# A nanobody against required for excision 1-B domain-containing protein

The target is required for excision 1-B domain-containing protein isoform X2 from Oncorhynchus, possibly a single domain of it.

Target sequence: MVPTDFQTLVHRFYAVQAERVEAYRLFDEGHEAYLRTGPHYDFDHYRQLVHEITQAFCGLSKEVLEIKERLHQDFDRPDLSEHIDKLQKKEKQKLELAMISRIRCVTEELEQIPARPVAL

Starting nanobody, numbered sequentially along the chain: QVQLVESGGGLVQAGGSLRLSCAASGFSDVYLELAWYRQAPGKEREWVAAIFLDGRITKYADSVKGRFTISRDNAKNTVYLQMNSLKPEDTAVYYCYVELAFPYWGQGTQVTVSA

Folding the sequences together gives this model.
Amino acid sequence: MVPTDFQTLVHRFYAVQAERVEAYRLFDEGHEAYLRTGPHYDFDHYRQLVHEITQAFCGLSKEVLEIKERLHQDFDRPDLSEHIDKLQKKEKQKLELAMISRIRCVTEELEQIPARPVAL
Amino acid sequence: QVQLVESGGGLVQAGGSLRLSCAASGFSDVYLELAWYRQAPGKEREWVAAIFLDGRITKYADSVKGRFTISRDNAKNTVYLQMNSLKPEDTAVYYCYVELAFPYWGQGTQVTVSA
Repeated sequence: MVPTDFQTLVHRFYAVQAERVEAYRLFDEGHEAYLRTGPHYDFDHYRQLVHEITQAFCGLSKEVLEIKERLHQDFDRPDLSEHIDKLQKKEKQKLELAMISRIRCVTEELEQIPARPVAL
Repeated sequence: QVQLVESGGGLVQAGGSLRLSCAASGFSDVYLELAWYRQAPGKEREWVAAIFLDGRITKYADSVKGRFTISRDNAKNTVYLQMNSLKPEDTAVYYCYVELAFPYWGQGTQVTVSA
């Protein structure tokens, strides 16, 4: 059998959580680097950074959903599966709030720039 | 929960106009990108237009520049795509897209441009 054993699933879950911490760190570094491009802010680069971070978090969430399903189906642990589900909802909210705060910071730095012409 | 509902699609003759709406709910009025994509039968989904941040930056695909205008009504939490001078090659399903911490897609609205 090639199935992941219980300990391996738990290690995968913690590895995913460690990767989330690293993704937050990379986002903070990129946000600070963007702020240093002022007063001629490189918004296209910032947009690409946020896109890459979004893709990374989507990938990590998919791994957690696989782990959650296997804990329920392969190890008859619906209690752990439910606990992970609740944690994932909190992690999603935490990430959204963290991104909103940083995007607002970027918006505030752009407030002194007139709105773009409608004809674009 | 984020939900995106497109409306305003339909059948129109070449040279005509349509205005698509995307009603967004379940998220704050802060976003990185709010965009329109389209997909014609047998083709890849392609980006059409985007509005960034609180509306200060807009961008358009070359194929629609000068004909399409993206705009946002923050009070209604709604994004619009005004499509003028429509051509048969604009025929596609148009999708609303939002990116914050995760990508979100609407269900799509059909636009058909007849000769």

Every structure and binding outcome here is a computed prediction, untested by experiment.

## The binder's three loops

Trial 1. Under Arg56→Phe/Ala101→Phe/Phe102→Tyr, predicted affinity for the target goes down. The binder trades a CDR2 charge for a ring and gains aromatic bulk in CDR3. Neither the start nor the variant has a reliable pose, so no contact explains the loss.

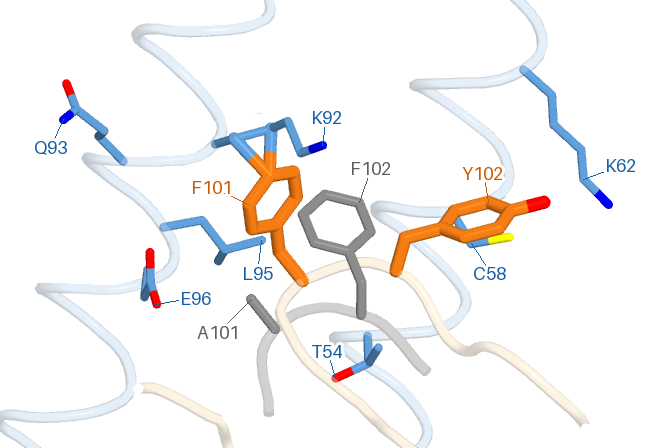
Ala101→Phe/Phe102→Tyr near target Thr54, Lys92, Leu95 and Glu96, with old side chains gray, new ones orange and target residues blue. These views use one predicted model apiece and draw its polar contacts as dashes; the text goes by what most predictions agree on, which may be fewer bonds.

Trial 2. When Ser28→Tyr/Ala101→Tyr is applied, predicted binding stays about the same. Tyrosines in CDR1 and CDR3 offer more surface to bury, but the binder still finds no definite site. The start remains the best design so far.

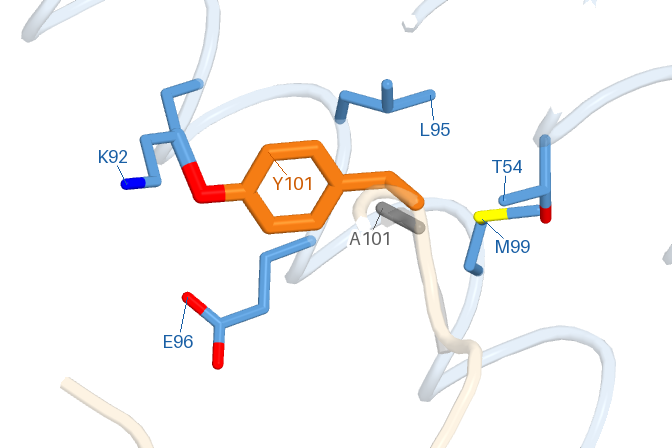
Ala101→Tyr with target Thr54, Leu95, Glu96 and Met99.

Trial 3. Against the best design so far, Tyr31→Arg/Ile57→Leu/Leu100→Met is expected to lose on binding. The CDR2 and CDR3 swaps are conservative, while CDR1 exchanges a ring for a positive charge. Without a dependable pose, their effects cannot be separated.

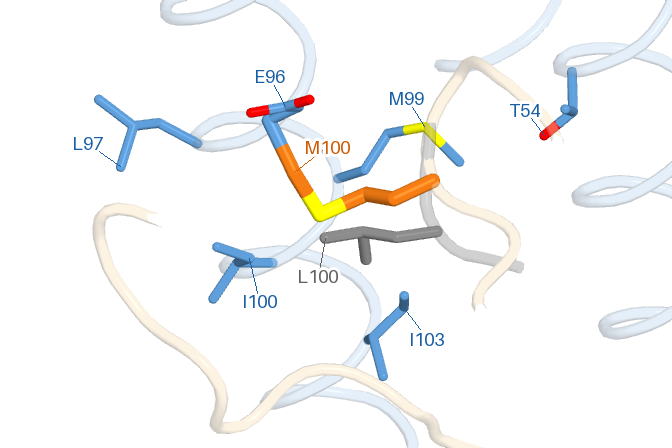
Leu100→Met with target Glu96, Met99, Ile100 and Ile103.

Trial 4. The binder is altered by Tyr31→Pro/Asp54→Tyr, and its predicted grip loosens. Proline restricts the CDR1 backbone, and tyrosine replaces a small acid in CDR2. Either could matter, but the placement is too uncertain to tell.

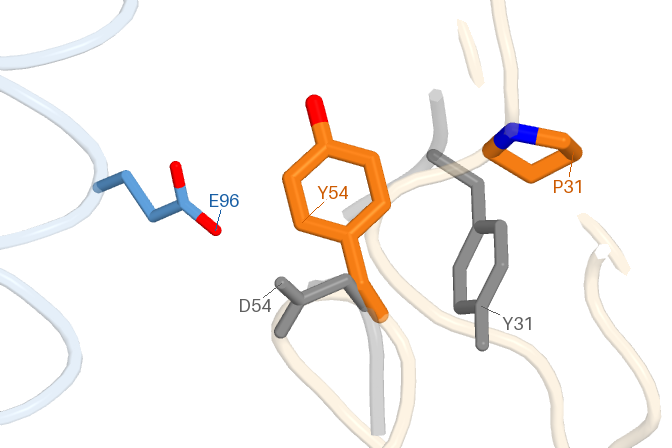
Tyr31→Pro/Asp54→Tyr with target Glu96, the old binder laid onto the new pose.

Trial 5. Under Tyr31→Arg/Tyr104→Phe, computed affinity falls. Arginine again replaces the CDR1 ring, and CDR3 loses a hydroxyl. Both variants carrying binder Arg31 fare worse, though neither tests it alone or has a credible pose.

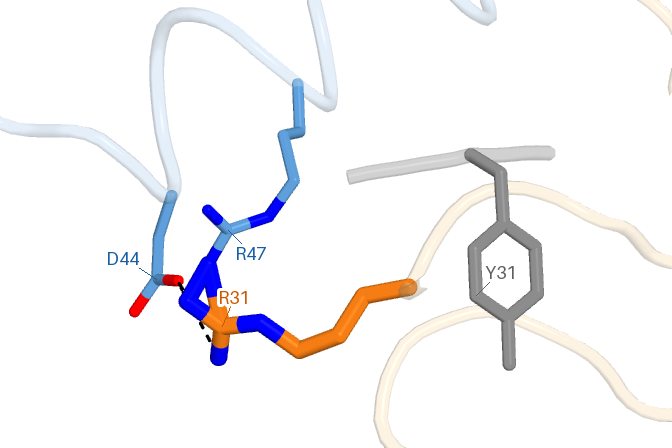
Tyr31→Arg with target Asp44 and Arg47, the old binder laid onto the new pose.

Trial 6. With Val30→Ala/Tyr31→Lys/Leu32→Lys, contact with the target is expected to weaken. CDR1 gives up a run of hydrophobic side chains for a methyl group and two positive charges. That may leave less to bury, although the pose remains unresolved.

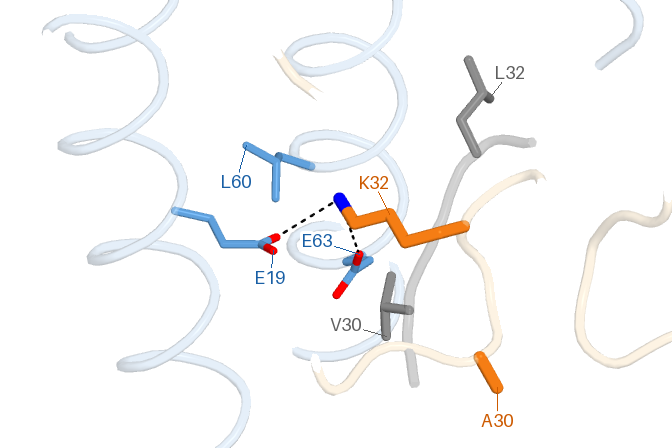
Val30→Ala/Leu32→Lys with target Glu19, Leu60 and Glu63, the old binder laid onto the new pose.

Trial 7. Compared with the best design so far, Glu33→Arg/Leu100→Met is predicted to bind less well. A CDR1 charge is reversed and a branched CDR3 side chain becomes more flexible. No trustworthy contacts emerge to explain the result.

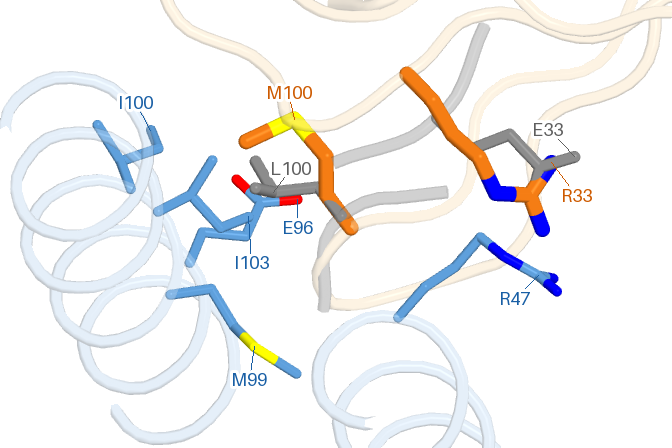
Glu33→Arg/Leu100→Met with target Arg47, Glu96, Met99 and Ile100.

Trial 8. The binder takes Asp54→Tyr/Arg56→Tyr/Glu99→Ser, and its modelled hold slackens. Charges in CDR2 and CDR3 give way to neutral, hydroxyl-bearing side chains. As in trials 1 and 4, added rings fail to settle the binder on a site.

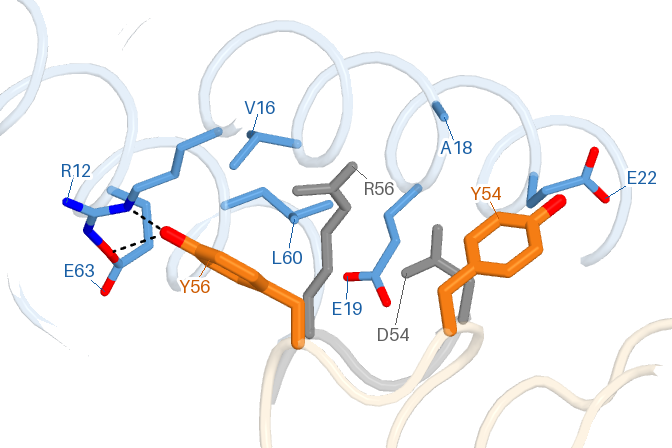
Asp54→Tyr/Arg56→Tyr with target Arg12, Glu19, Glu22 and Leu60, the old binder laid onto the new pose.

Trial 9. Under Leu32→Val/Glu99→Val/Leu100→Ser, predicted affinity holds roughly steady. Side chains shrink in CDR1 and CDR3, and the mutations are not kept. A tie between two designs with uncertain poses says little about what these positions need.

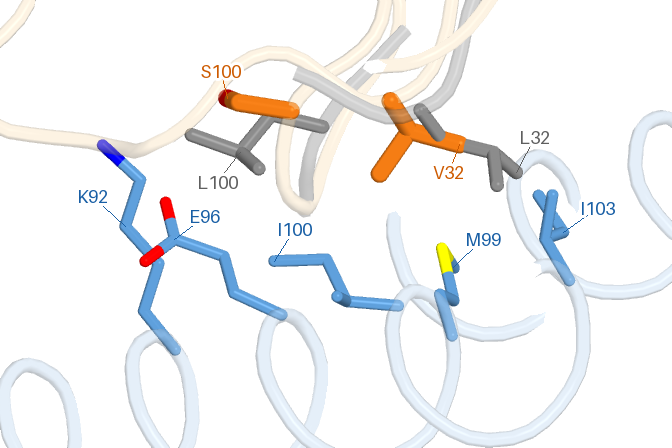
Leu32→Val/Leu100→Ser with target Glu96, Met99, Ile100 and Ile103, the old binder laid onto the new pose.

Trial 10. When Leu100→Asn/Phe102→Asn/Pro103→Ser is applied, binding is expected to weaken. CDR3 becomes more polar and loses its proline, plausibly costing both hydrophobic surface and rigidity. No firm pose supports that reading, and the start is still the best design so far.

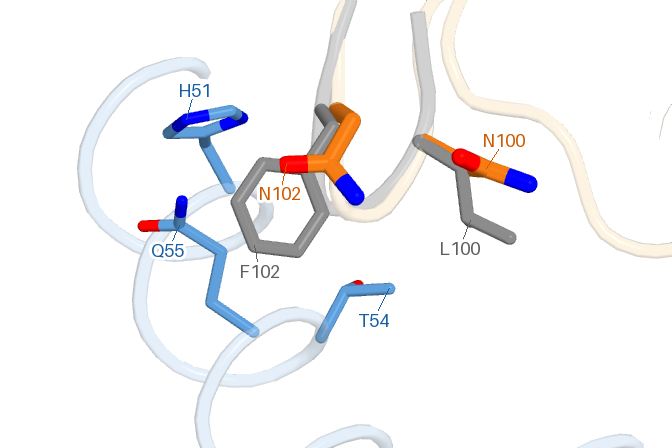
Leu100→Asn/Phe102→Asn with target His51, Thr54 and Gln55, the old binder laid onto the new pose.

## The target's helical surface

Trial 11. Against the best design so far, Leu32→Phe/Phe52→Tyr/Glu99→Gln is predicted to win on binding, and a well-defined pose appears for the first time. In CDR1, Phe32 rests against target Phe43, Tyr46, Arg47, Val50 and Ile103. In CDR2, Tyr52 also meets target Phe43 and Arg47, while Gln99 in CDR3 packs against and hydrogen-bonds to target Thr54.

Rings suit this patch of aromatic and aliphatic side chains, and they can also lie along an arginine. Binder Phe32 looks like an anchor that the smaller leucine could not provide, though the trial does not isolate it. All three mutations carry forward.

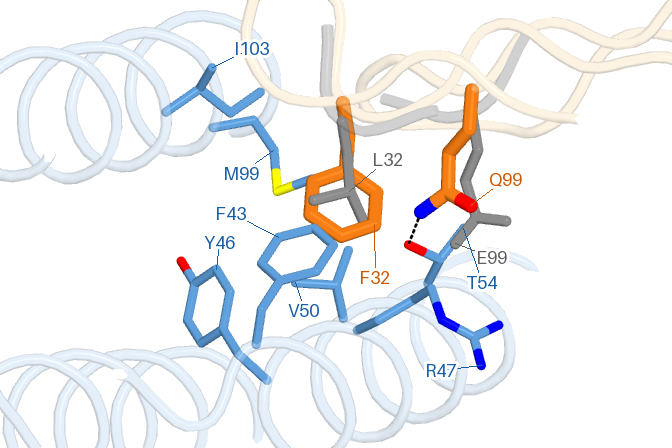
Leu32→Phe/Glu99→Gln with target Phe43, Tyr46, Arg47, Val50, Thr54 and Ile103.

Trial 12. The binder is altered by Tyr52→Glu/Ala101→Pro. Its predicted grip loosens, and the pose becomes uncertain again. Glutamate removes the ring that lay against target Phe43 and Arg47. Proline stiffens the CDR3 backbone and removes its amide hydrogen where binder Ala101 sat against target Leu95 and Glu96. Either could be responsible, and both are dropped.

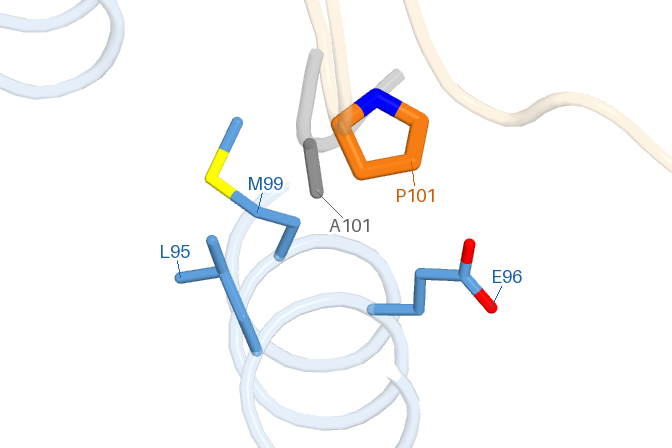
Ala101→Pro with target Leu95, Glu96 and Met99, the variant laid onto the earlier design's pose.

Trial 13. Under Tyr31→Gln/Gln99→Glu/Pro103→Ile, predicted affinity goes up. Binder Glu99 keeps the hydrogen bond to target Thr54 and adds one to target His51, a natural partner for a carboxylate. Binder Ile103 leans on target Thr54, whereas the proline met target Cys58. Position 31 in CDR1 only grazes target Ile103, before and after.

Nearby, binder Leu100 gains packing against target Ile100, and binder Phe102 loses touch with target Leu95. A better-seated CDR3 may explain the gain. Since position 99 is back to its starting residue, glutamine there is not needed for a defined pose. This becomes the best design so far.

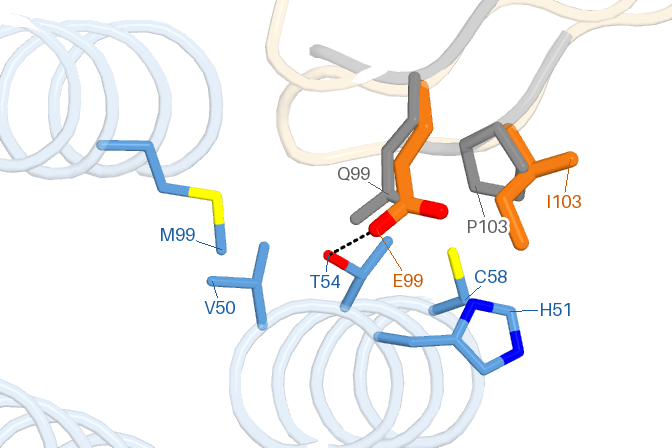
Gln99→Glu/Pro103→Ile with target His51, Thr54 and Cys58.

## CDR2, CDR3 and the flanking CDR1

Trial 14. When Leu53→Tyr/Ala101→Thr is applied, binding is expected to weaken sharply. Binder Leu53 packed against target Phe43 and Val106, but the tyrosine lies against target Ile103, Arg104 and Thr107 instead. Binder Thr101 keeps alanine's contacts with target Leu95 and Glu96 and adds target Met99.

Binder Glu99 also gains packing on target His51, but binder Val30 loses target Ile103, and binder Asp54 comes close to the like-charged target Glu111. The larger side chains may disturb the fit despite touching more of the target. Neither is kept.

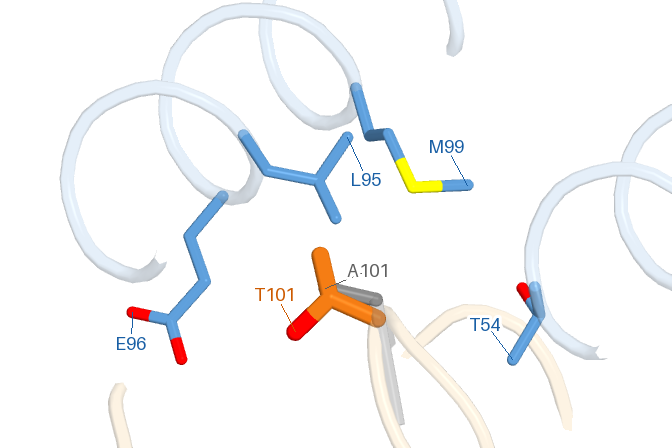
Ala101→Thr with target Thr54, Leu95, Glu96 and Met99.

Trial 15. Against the best design so far, Ser28→Phe/Phe102→Asp/Ile103→Leu is predicted to lose by a wide margin, and no reliable pose survives. Binder Phe102 had packed against target Cys58 and Lys92, and binder Ile103 against target Thr54, while binder Ser28 only brushed target Ile100. Replacing a packed ring with a short acid is a plausible cause, even with a lysine nearby, but the other mutations may contribute. All are discarded.

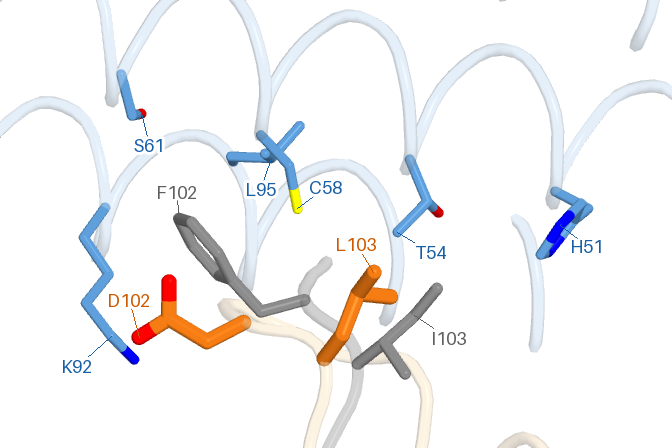
Phe102→Asp/Ile103→Leu with target Thr54, Cys58, Lys92 and Leu95, the variant laid onto the earlier design's pose.

Trial 16. The binder receives Val30→Trp/Leu34→Met, and its predicted grip tightens. Binder Trp30 meets the same target residues as valine, Ile100, Ile103 and Arg104, but its broad ring can cover more of the isoleucines and the arginine's stem. Binder position 34 has no lasting contact with the target in either form, so any effect there is probably indirect.

Binder Leu100 gains target Met99, and binder Glu99 gains packing on target His51 while losing its hydrogen bond to target Thr54. Binder Asp54 again approaches target Glu111, so that pairing alone is unlikely to explain trial 14. Both mutations carry forward.

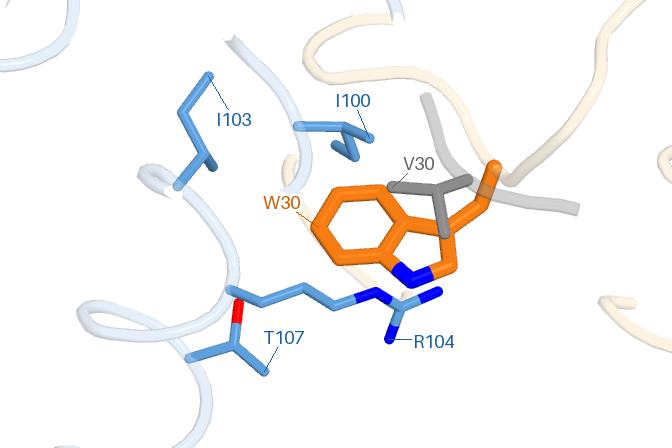
Val30→Trp with target Ile100, Ile103, Arg104 and Thr107.

Trial 17. Under Trp30→Glu/Asp54→Thr/Ile57→Leu, computed affinity drops steeply. Binder Glu30 forms a salt bridge with target Arg104 but gives up target Ile100 and Ile103. In CDR2, Thr54 removes the like-charge pairing and only skims target Thr107 and Glu111, while Leu57 keeps isoleucine's contact with target Phe43.

Elsewhere, binder Glu99 regains its hydrogen bond to target Thr54. However, binder Arg56 loses its salt bridge to target Glu111, and binder Leu100 and Ala101 lose target Met99 and Phe57, respectively. The new polar contacts apparently cannot repay these losses, and the variant is set aside.

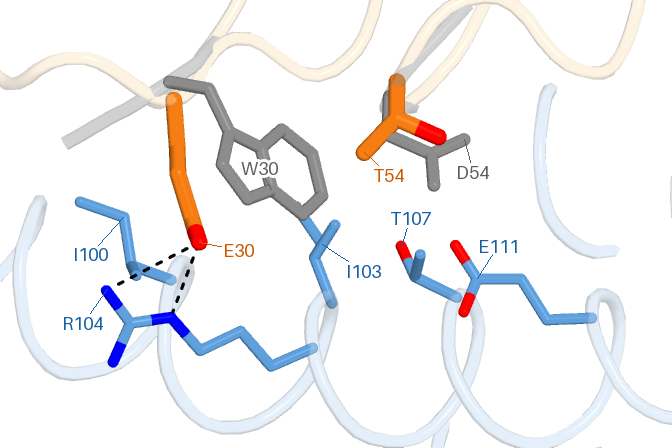
Trp30→Glu/Asp54→Thr with target Ile100, Ile103, Arg104, Thr107 and Glu111.

Trial 18. With Arg56→Leu/Ala101→Thr, predicted binding becomes much weaker, and the binder docks differently. Binder Arg56 had packed against target Leu110 and Glu111 and formed a salt bridge with the latter. The leucine lands on target Phe57 and Cys58 instead.

Binder Ala101 had made a backbone hydrogen bond to target Thr54 and nestled against target Phe57, Leu95 and Glu96. The threonine makes only glancing contact with target Phe43, Arg47 and Gln112. Both variants with binder Thr101 fare far worse, which suggests limited room there, although the lost salt bridge could matter as much here.

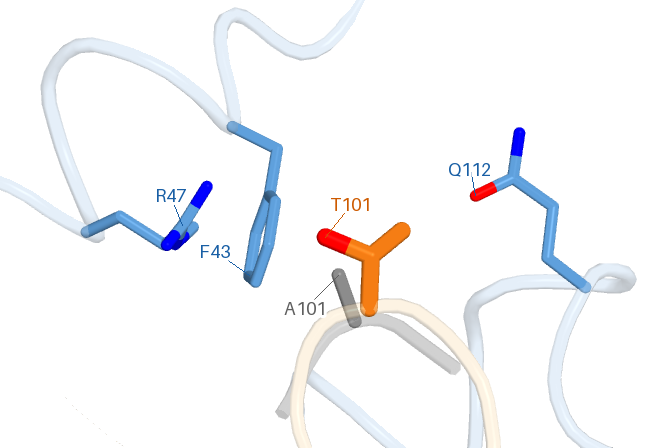
Ala101→Thr with target Phe43, Arg47 and Gln112, the old binder laid onto the new pose.

## The whole interface

The best design overall comes from trial 16. It carries Val30→Trp/Tyr31→Gln/Leu32→Phe/Leu34→Met/Phe52→Tyr/Pro103→Ile, has a confidently modelled interface, and is predicted to bind far better than the start.

Final sequence: QVQLVESGGGLVQAGGSLRLSCAASGFSDWQFEMAWYRQAPGKEREWVAAIYLDGRITKYADSVKGRFTISRDNAKNTVYLQMNSLKPEDTAVYYCYVELAFIYWGQGTQVTVSA

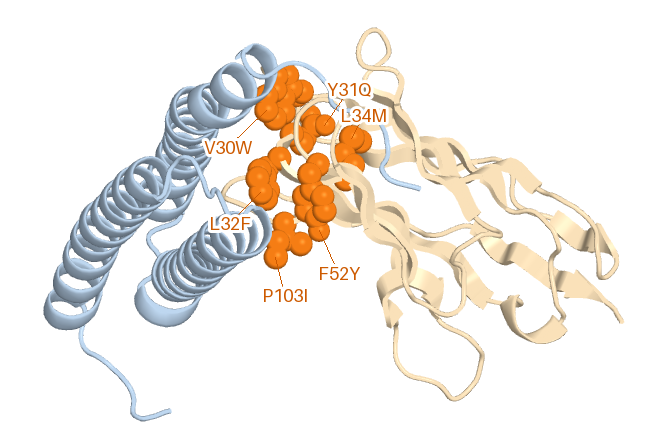
The final complex, with the target pale blue, the binder pale orange and side chains that differ from the start as orange spheres.

The predictions favor broad hydrophobic cover of the target's helices. Binder positions 30 and 32 suit large aromatics, with tryptophan over target Ile100, Ile103 and Arg104, and phenylalanine in the patch around target Phe43, Tyr46 and Val50. Binder Tyr52, Leu53 and Ile57 complete the packing around target Phe43.

In CDR3, they favor glutamate at 99 beside target His51, and a small alanine at 101 whose backbone reaches target Thr54. Hydrophobic side chains fit around these, with binder Leu100 on target Met99 and Ile100, binder Phe102 on target Phe57 and Leu95, and binder Ile103 on target Thr54 and Cys58.

Polar pairs supplement this packing. Binder Asp29, Arg56 and Lys59 form salt bridges with target Arg104, Glu111 and Asp44, respectively, and binder Tyr104 hydrogen-bonds to target Glu96.

The predictions disfavor variants that put an acid in place of the rings at binder positions 30, 52 or 102, tyrosine at 53, proline or threonine at 101, or leucine in place of Arg56. Each of these comes with other mutations, so the evidence is strongest for the shared pattern: keep the hydrophobic packing, and do not trade it for a salt bridge.